Reading the interface of a minibinder for a putative gamma-glutamylcyclotransferase

The target, a putative gamma-glutamylcyclotransferase from the CS clade: MTGTAFVYGTLMADEVLRLLIKRVPRTRPAVLPGYTRYKVKGQVFPAIVPSTSECKVEGKVLMDLSDKELEVLDVYESEEYYRATVSPVLDDGSTIKADVYVWKDQYRHMLQLEPWSYEDWFVNHHDAWVSKLTPNGAHPEGHM

The starting binder, 86 residues long: SNLPPLNPDQERVMRGLEGRLREIARDYYATAAAGPSEESQRRLEAMIAGLRRIKATARKHGMQPPDNYAALAFQANMLYERVLAQ

Here is the predicted structure of the unmutated complex.
Amino acid sequence: MTGTAFVYGTLMADEVLRLLIKRVPRTRPAVLPGYTRYKVKGQVFPAIVPSTSECKVEGKVLMDLSDKELEVLDVYESEEYYRATVSPVLDDGSTIKADVYVWKDQYRHMLQLEPWSYEDWFVNHHDAWVSKLTPNGAHPEGHM
Amino acid sequence: SNLPPLNPDQERVMRGLEGRLREIARDYYATAAAGPSEESQRRLEAMIAGLRRIKATARKHGMQPPDNYAALAFQANMLYERVLAQ
Repeated sequence: MTGTAFVYGTLMADEVLRLLIKRVPRTRPAVLPGYTRYKVKGQVFPAIVPSTSECKVEGKVLMDLSDKELEVLDVYESEEYYRATVSPVLDDGSTIKADVYVWKDQYRHMLQLEPWSYEDWFVNHHDAWVSKLTPNGAHPEGHM
Repeated sequence: SNLPPLNPDQERVMRGLEGRLREIARDYYATAAAGPSEESQRRLEAMIAGLRRIKATARKHGMQPPDNYAALAFQANMLYERVLAQ
């Protein structure tokens, strides 16, 4: 069984995927219309919420995900998100059905009405994020 | 990358670790939904200690931790940091 996910935040980074699901899946650039990507107050990661039709979120689709891999991503995205089915537009203009993690409306007060930048996150926060996600490589008990 | 198949003793231990990890995951989601409190702090400390034991047991038996370990350990520590900042 295989699934497709549209990703727009920290899951756009190959090293994050490699640490979570032990591989980097096949990907395609994509745009998701009808959503806006915001910063989460006090955090370095983003969230999306439904918005007007002229709004869009740039990201990519992860292809050929197993049910177990999607389960890992569900755990990673935590309680504040829900999974929805959407139809992002690929780089050739076609659409594909994909799952996306959307911020729950009940937590909208936690969003900062400022756009989140992947490039800024990658430059300033990626390495620290990866370090926190690494249970095996950088673990303090590596001498065991 | 694909890991080699576990032997029967490793499979038994892994099933036990997966069960313990599922219990911690349920406790994590309930704790996250309840919000910051002294009780949330104590529960997160217990979860983090349990996660350390899962990792240690897997290592002792020559195994990597269960598949969801990294994601759950990451989320529990992040929530713990947020609770402590309250």

The site includes the target's helical residues V75, Y76, W129, K132 and L133, which meet binder helix 3, and a loop around P135, which meets helix 2. All structures and binding effects here are computed, and none has been checked by experiment. Each step mutates the reference, the best binder so far.

Binder loop residue N68 grazes target E71, V72 and V75. With budget only for improvements, does N68D qualify? It doesn't; predicted binding goes down. The variant cannot be placed reliably, so repulsion from target E71 is only a possible cause.

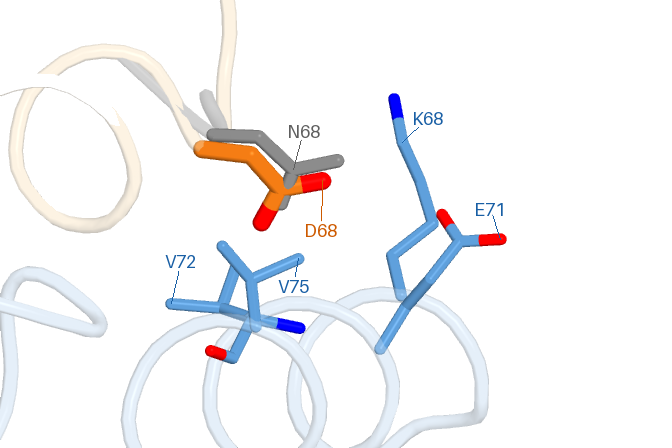
N68D laid onto the reference pose, with the old side chain gray, the new one orange, and target K68, E71, V72 and V75 blue. These views use one predicted model apiece and draw its polar contacts as dashes; only those that persist from model to model count as bonds in the text.

In helix 2, K55 hydrogen-bonds to target H139 and the P135 backbone, and also leans on H139. What would you anticipate from K55H? A predicted improvement, which joins the reference. Histidine gives up those bonds and rests against target P135, suggesting that a ring suits this proline better than a flexible, charged chain.

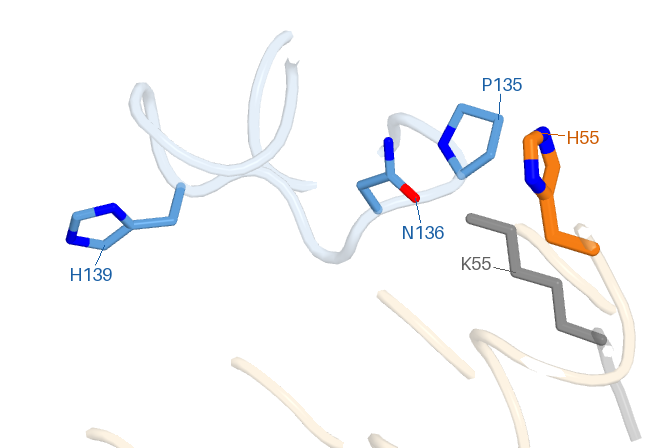
K55H with target P135, N136 and H139.

A32, in helix 1, has no lasting contact with the target. Is binding stronger or weaker with A32K? Much stronger in the prediction, and the mutation is kept. Lysine forms a salt bridge with target E79. Binder A70 also gains contact with target L20 and L133, and binder F74 a backbone hydrogen bond to target K132, so the charge pair may help seat helix 3.

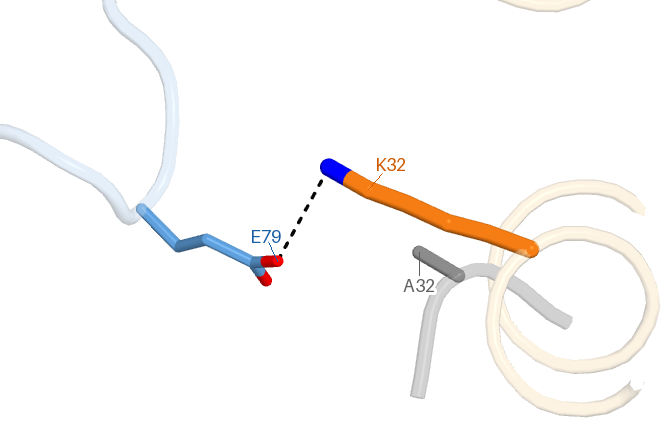
A32K with target E79.

R52, in helix 2, lies against target P135 and hydrogen-bonds to its backbone. Is R52M better, worse or the same as the reference? Worse, as modeled. Methionine only brushes the proline, and its inability to donate that hydrogen bond probably contributes.

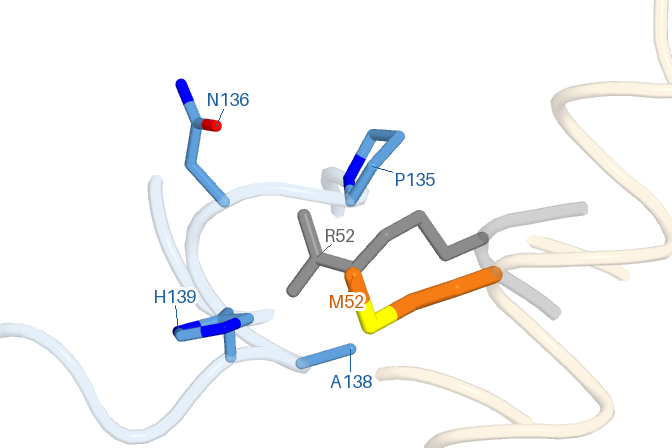
R52M with target P135, N136, A138 and H139.

Q75, in helix 3, hydrogen-bonds to the backbone of target V75 and Y76. Does Q75W earn a place in the budget? It doesn't; computed binding falls. Tryptophan keeps those bonds and adds contact with target Y76 and S78, but binder F74 loses its contact with that tyrosine. The large ring may crowd its neighbor.

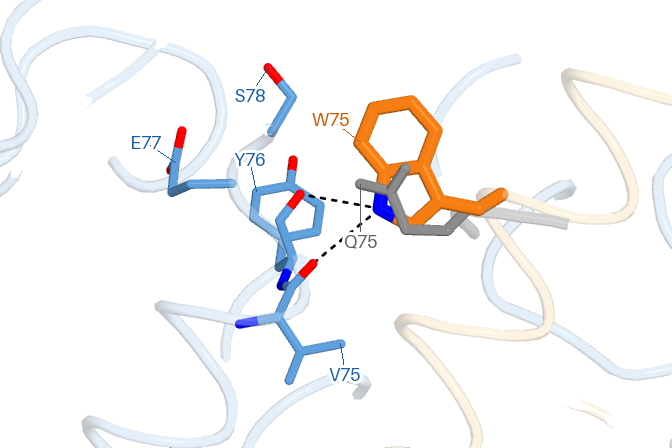
Q75W with target V75, Y76, E77 and S78.

Y69, in helix 3, skims target L133, T134 and P135. What should we expect from Y69F? Essentially no predicted change, so the reference stands. Phenylalanine makes no persistent contact, and the hydroxyl apparently contributes little.

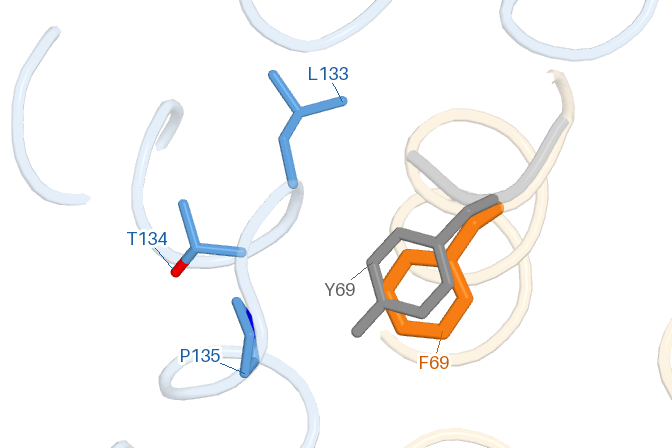
Y69F with target L133, T134 and P135.

A71, in helix 3, nestles against target V75 and Y76. Does A71M strengthen or weaken binding? It is predicted to weaken it greatly. Methionine meets target V72 and V75 as the binder shifts, losing contacts with target K68 and L20 and the hydrogen bond to the V75 backbone. There seems to be too little room for a long side chain.

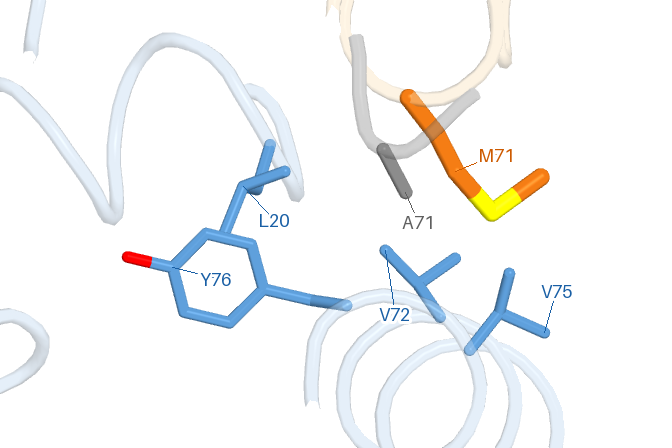
A71M with target L20, V72, V75 and Y76.

N77, in helix 3, hydrogen-bonds to the backbone of target K132 and A138 and touches K132 and G137. Is N77D better, worse or the same? Far worse, by prediction. Aspartate holds no steady contact, and binder A70 and F74 lose interactions too. Unlike an amide, a carboxylate cannot donate hydrogen bonds to backbone carbonyls, a likely reason.

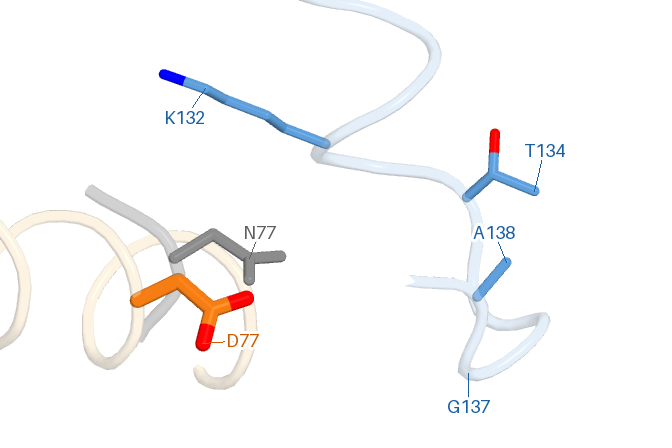
N77D with target K132, T134, G137 and A138.

A70, in helix 3, sits against target L20 and L133. Does A70Q qualify as an improvement? No; predicted binding drops sharply. Glutamine hydrogen-bonds to target K22 and touches P135, but the binder moves, and its loop residues P65 and D67 let go of that lysine. The added bulk probably prevents a close fit.

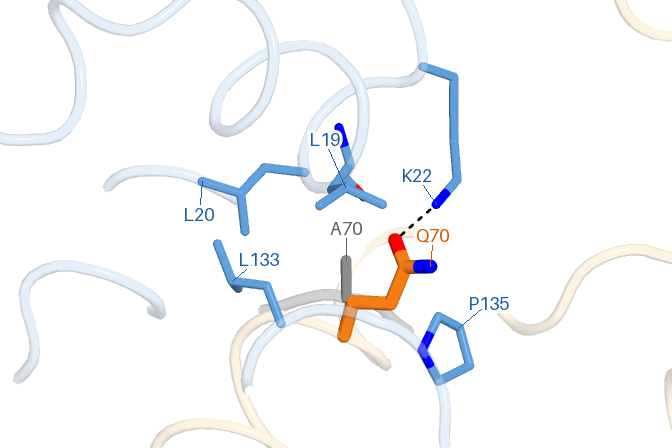
A70Q with target L19, L20, K22, L133 and P135.

Binder loop residue P65 hydrogen-bonds through its backbone to target K22. What would you anticipate from P65A? Essentially no change in modeled binding, and proline stays. Alanine makes the same bond, which appears not to need the ring.

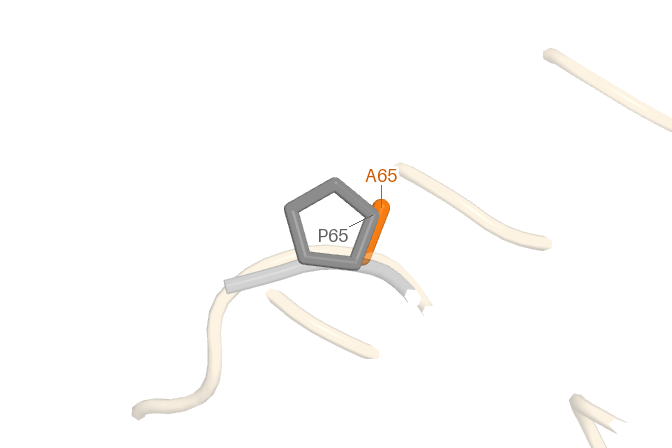
P65A, with no target residue near enough to draw.

Back in helix 3, A70 still adjoins target L20 and L133. Is binding stronger or weaker with A70M? Much weaker, as computed. Methionine reaches target P135 in a shifted pose, and hydrogen bonds to the backbone of target V75 and K132 disappear. Since polar and nonpolar replacements both fare badly, size is the likely problem.

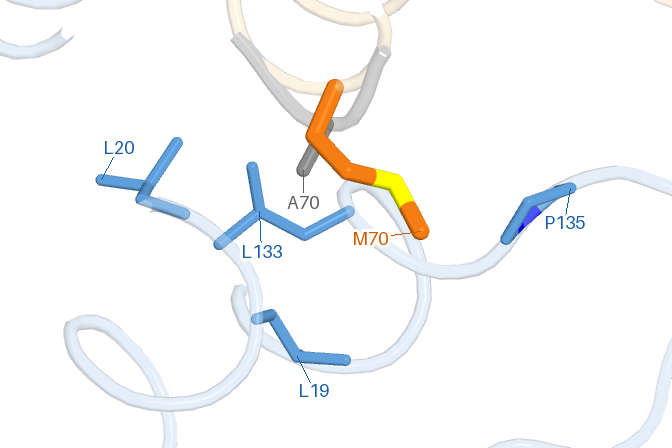
A70M with target L19, L20, L133 and P135.

F74, in helix 3, lies among target Y76, W129, K132 and L133, sharing a backbone hydrogen bond with K132. How does F74Q compare with the reference? It is predicted to be far worse. Glutamine keeps the same partners, though binder Q75 loses its bond to target V75. A polar amide is presumably a poor substitute for a ring in this largely hydrophobic pocket.

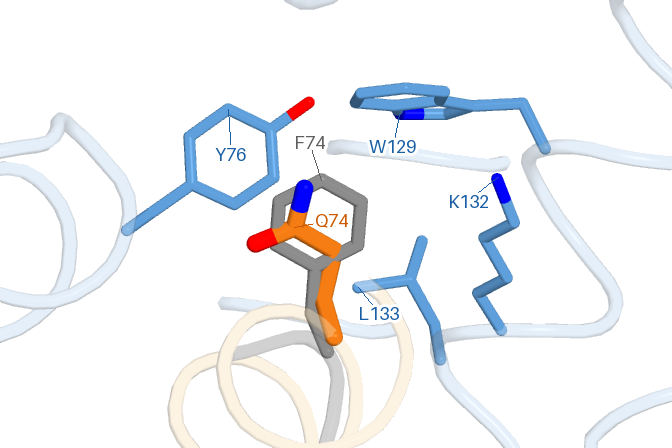
F74Q with target Y76, W129, K132 and L133.

K32, in helix 1, forms a salt bridge with target E79. Is K32E worth a share of the budget? It isn't; expected binding falls steeply. Glutamate finds no stable partner and is probably repelled by the target's carboxylate, consistent with charge pairing being the source of lysine's benefit.

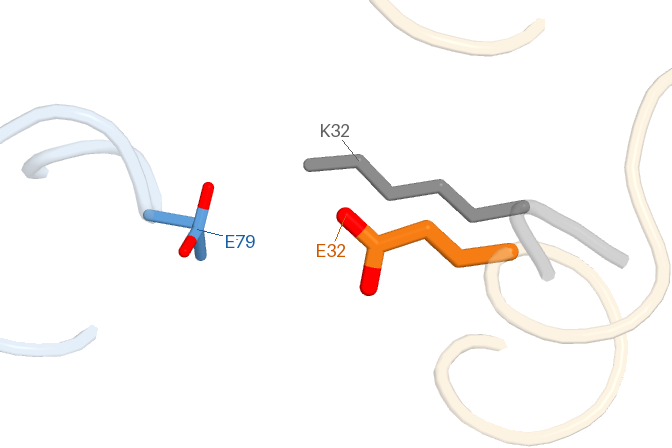
K32E with target E79.

Helix 3's Q75 still bonds to the backbone of target V75 and Y76. What would you expect from Q75F? A large predicted decline. No dependable pose emerges, so contacts cannot explain it. Phenylalanine lacks the side-chain hydrogen-bond donor that glutamine and tryptophan share, which may be why it fares worst.

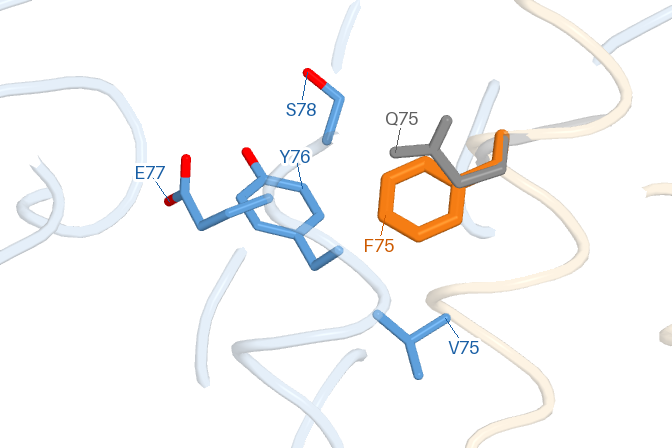
Q75F laid onto the reference pose, with target V75, Y76, E77 and S78.

I48, in helix 2, touches target A138. Is binding stronger or weaker with I48F? Stronger in the model, and this becomes the reference. Phenylalanine lies against target P135 and N136, while binder L51, R52 and A73 gain contacts with target P135, N136 and T134, respectively. A closer fit along this loop seems to outweigh contacts lost by binder H55 and D67.

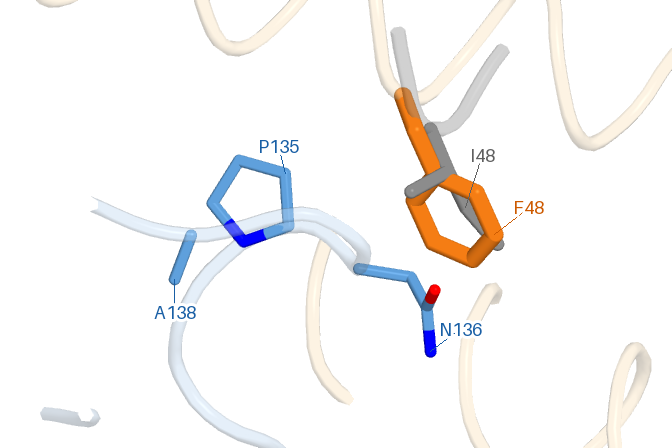
I48F with target P135, N136 and A138.

Binder loop residue D67 makes a salt bridge with target K22. Is D67P better, worse or the same? About the same, as predicted, so aspartate remains. Proline touches target K68 instead; either the bridge is worth little or the new contact compensates.

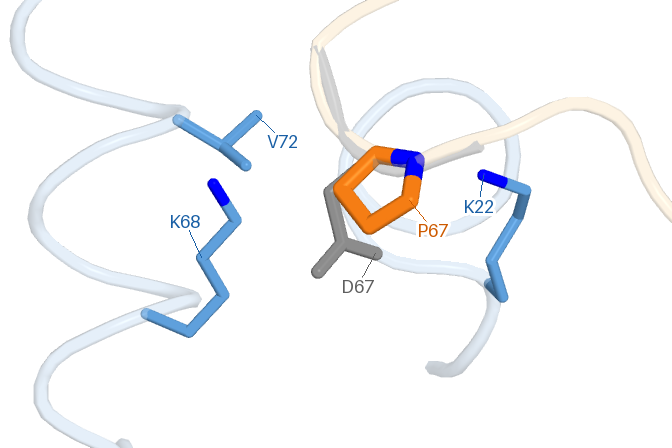
D67P with target K22, K68 and V72.

F48, in helix 2, rests on target P135 and N136. Does F48M qualify for the budget? It doesn't; modeled binding goes far down. Methionine makes no lasting contact, and the gains at binder L51, R52 and A73 are undone. A broad, rigid ring may support this fit in a way a flexible chain cannot.

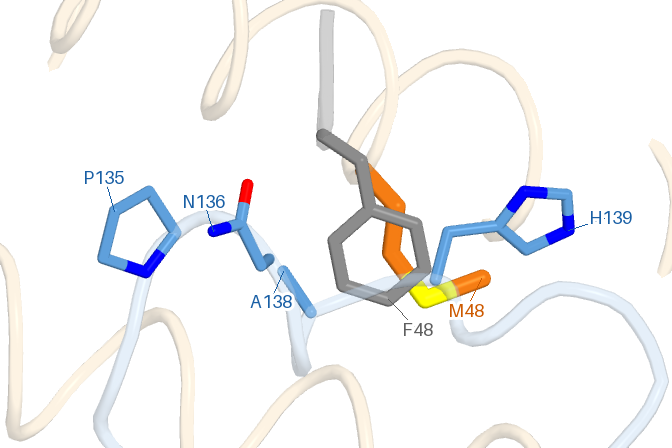
F48M with target P135, N136, A138 and H139.

Helix 3's F74 still occupies the pocket of target Y76, W129, K132 and L133. What do you anticipate from F74W? A decline in predicted binding. Tryptophan retains those neighbors and the backbone bond, but binder M78 parts from target K132. The larger ring is perhaps an awkward fit.

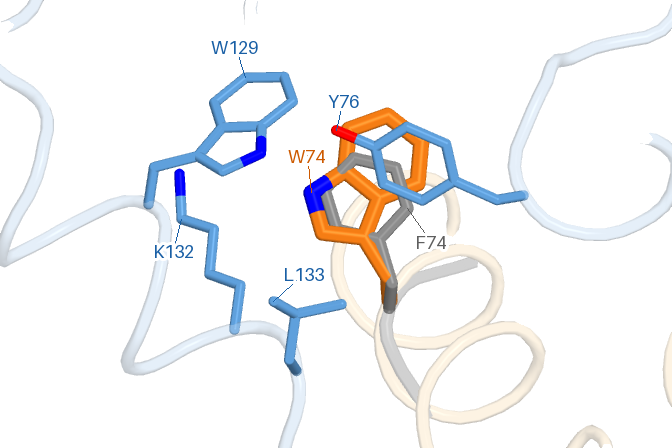
F74W with target Y76, W129, K132 and L133.

A71, in helix 3, remains tucked against target V75 and Y76. Stronger or weaker with A71K? Much weaker, by prediction. The variant has no trustworthy pose to interpret, but the result echoes methionine's and again suggests limited space.

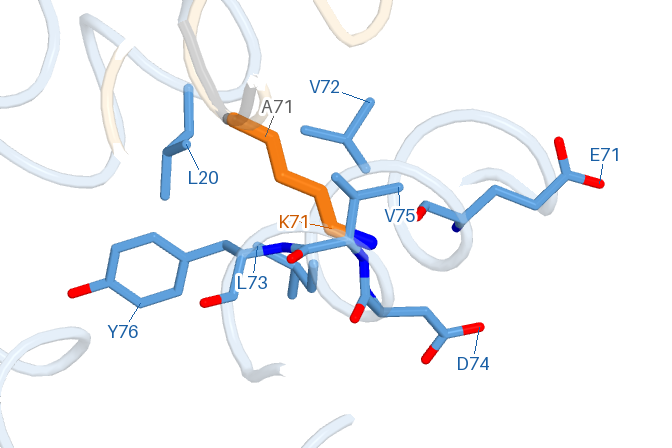
A71K laid onto the reference pose, with target residues including L20, V72, V75 and Y76.

The best design overall is A32K+I48F+K55H, predicted to bind far better than the start: SNLPPLNPDQERVMRGLEGRLREIARDYYATKAAGPSEESQRRLEAMFAGLRRIHATARKHGMQPPDNYAALAFQANMLYERVLAQ

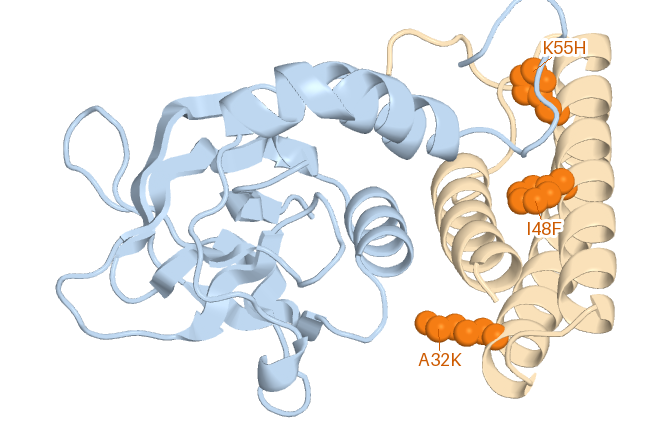
The final complex, with the target pale blue, the binder pale orange, and side chains that differ from the start as orange spheres.

The predictions favor a closely seated helix 3. That means alanine at binder positions 70 and 71, phenylalanine at 74 for the pocket by target Y76 and W129, and the amides of binder Q75 and N77 for hydrogen bonds to the target backbone. Around this core, they favor lysine at binder position 32 opposite target E79, and binder F48 and R52 along the target's P135 loop. Histidine is preferred to lysine at 55, although its direct contact does not persist in the final design.

Binder positions 65, 67 and 69 tolerate the substitutions tried. The predictions argue against long side chains at 70 and 71, aromatics at 75, a polar or larger residue at 74, methionine at 48 or 52, and negative charge at 32, 68 or 77.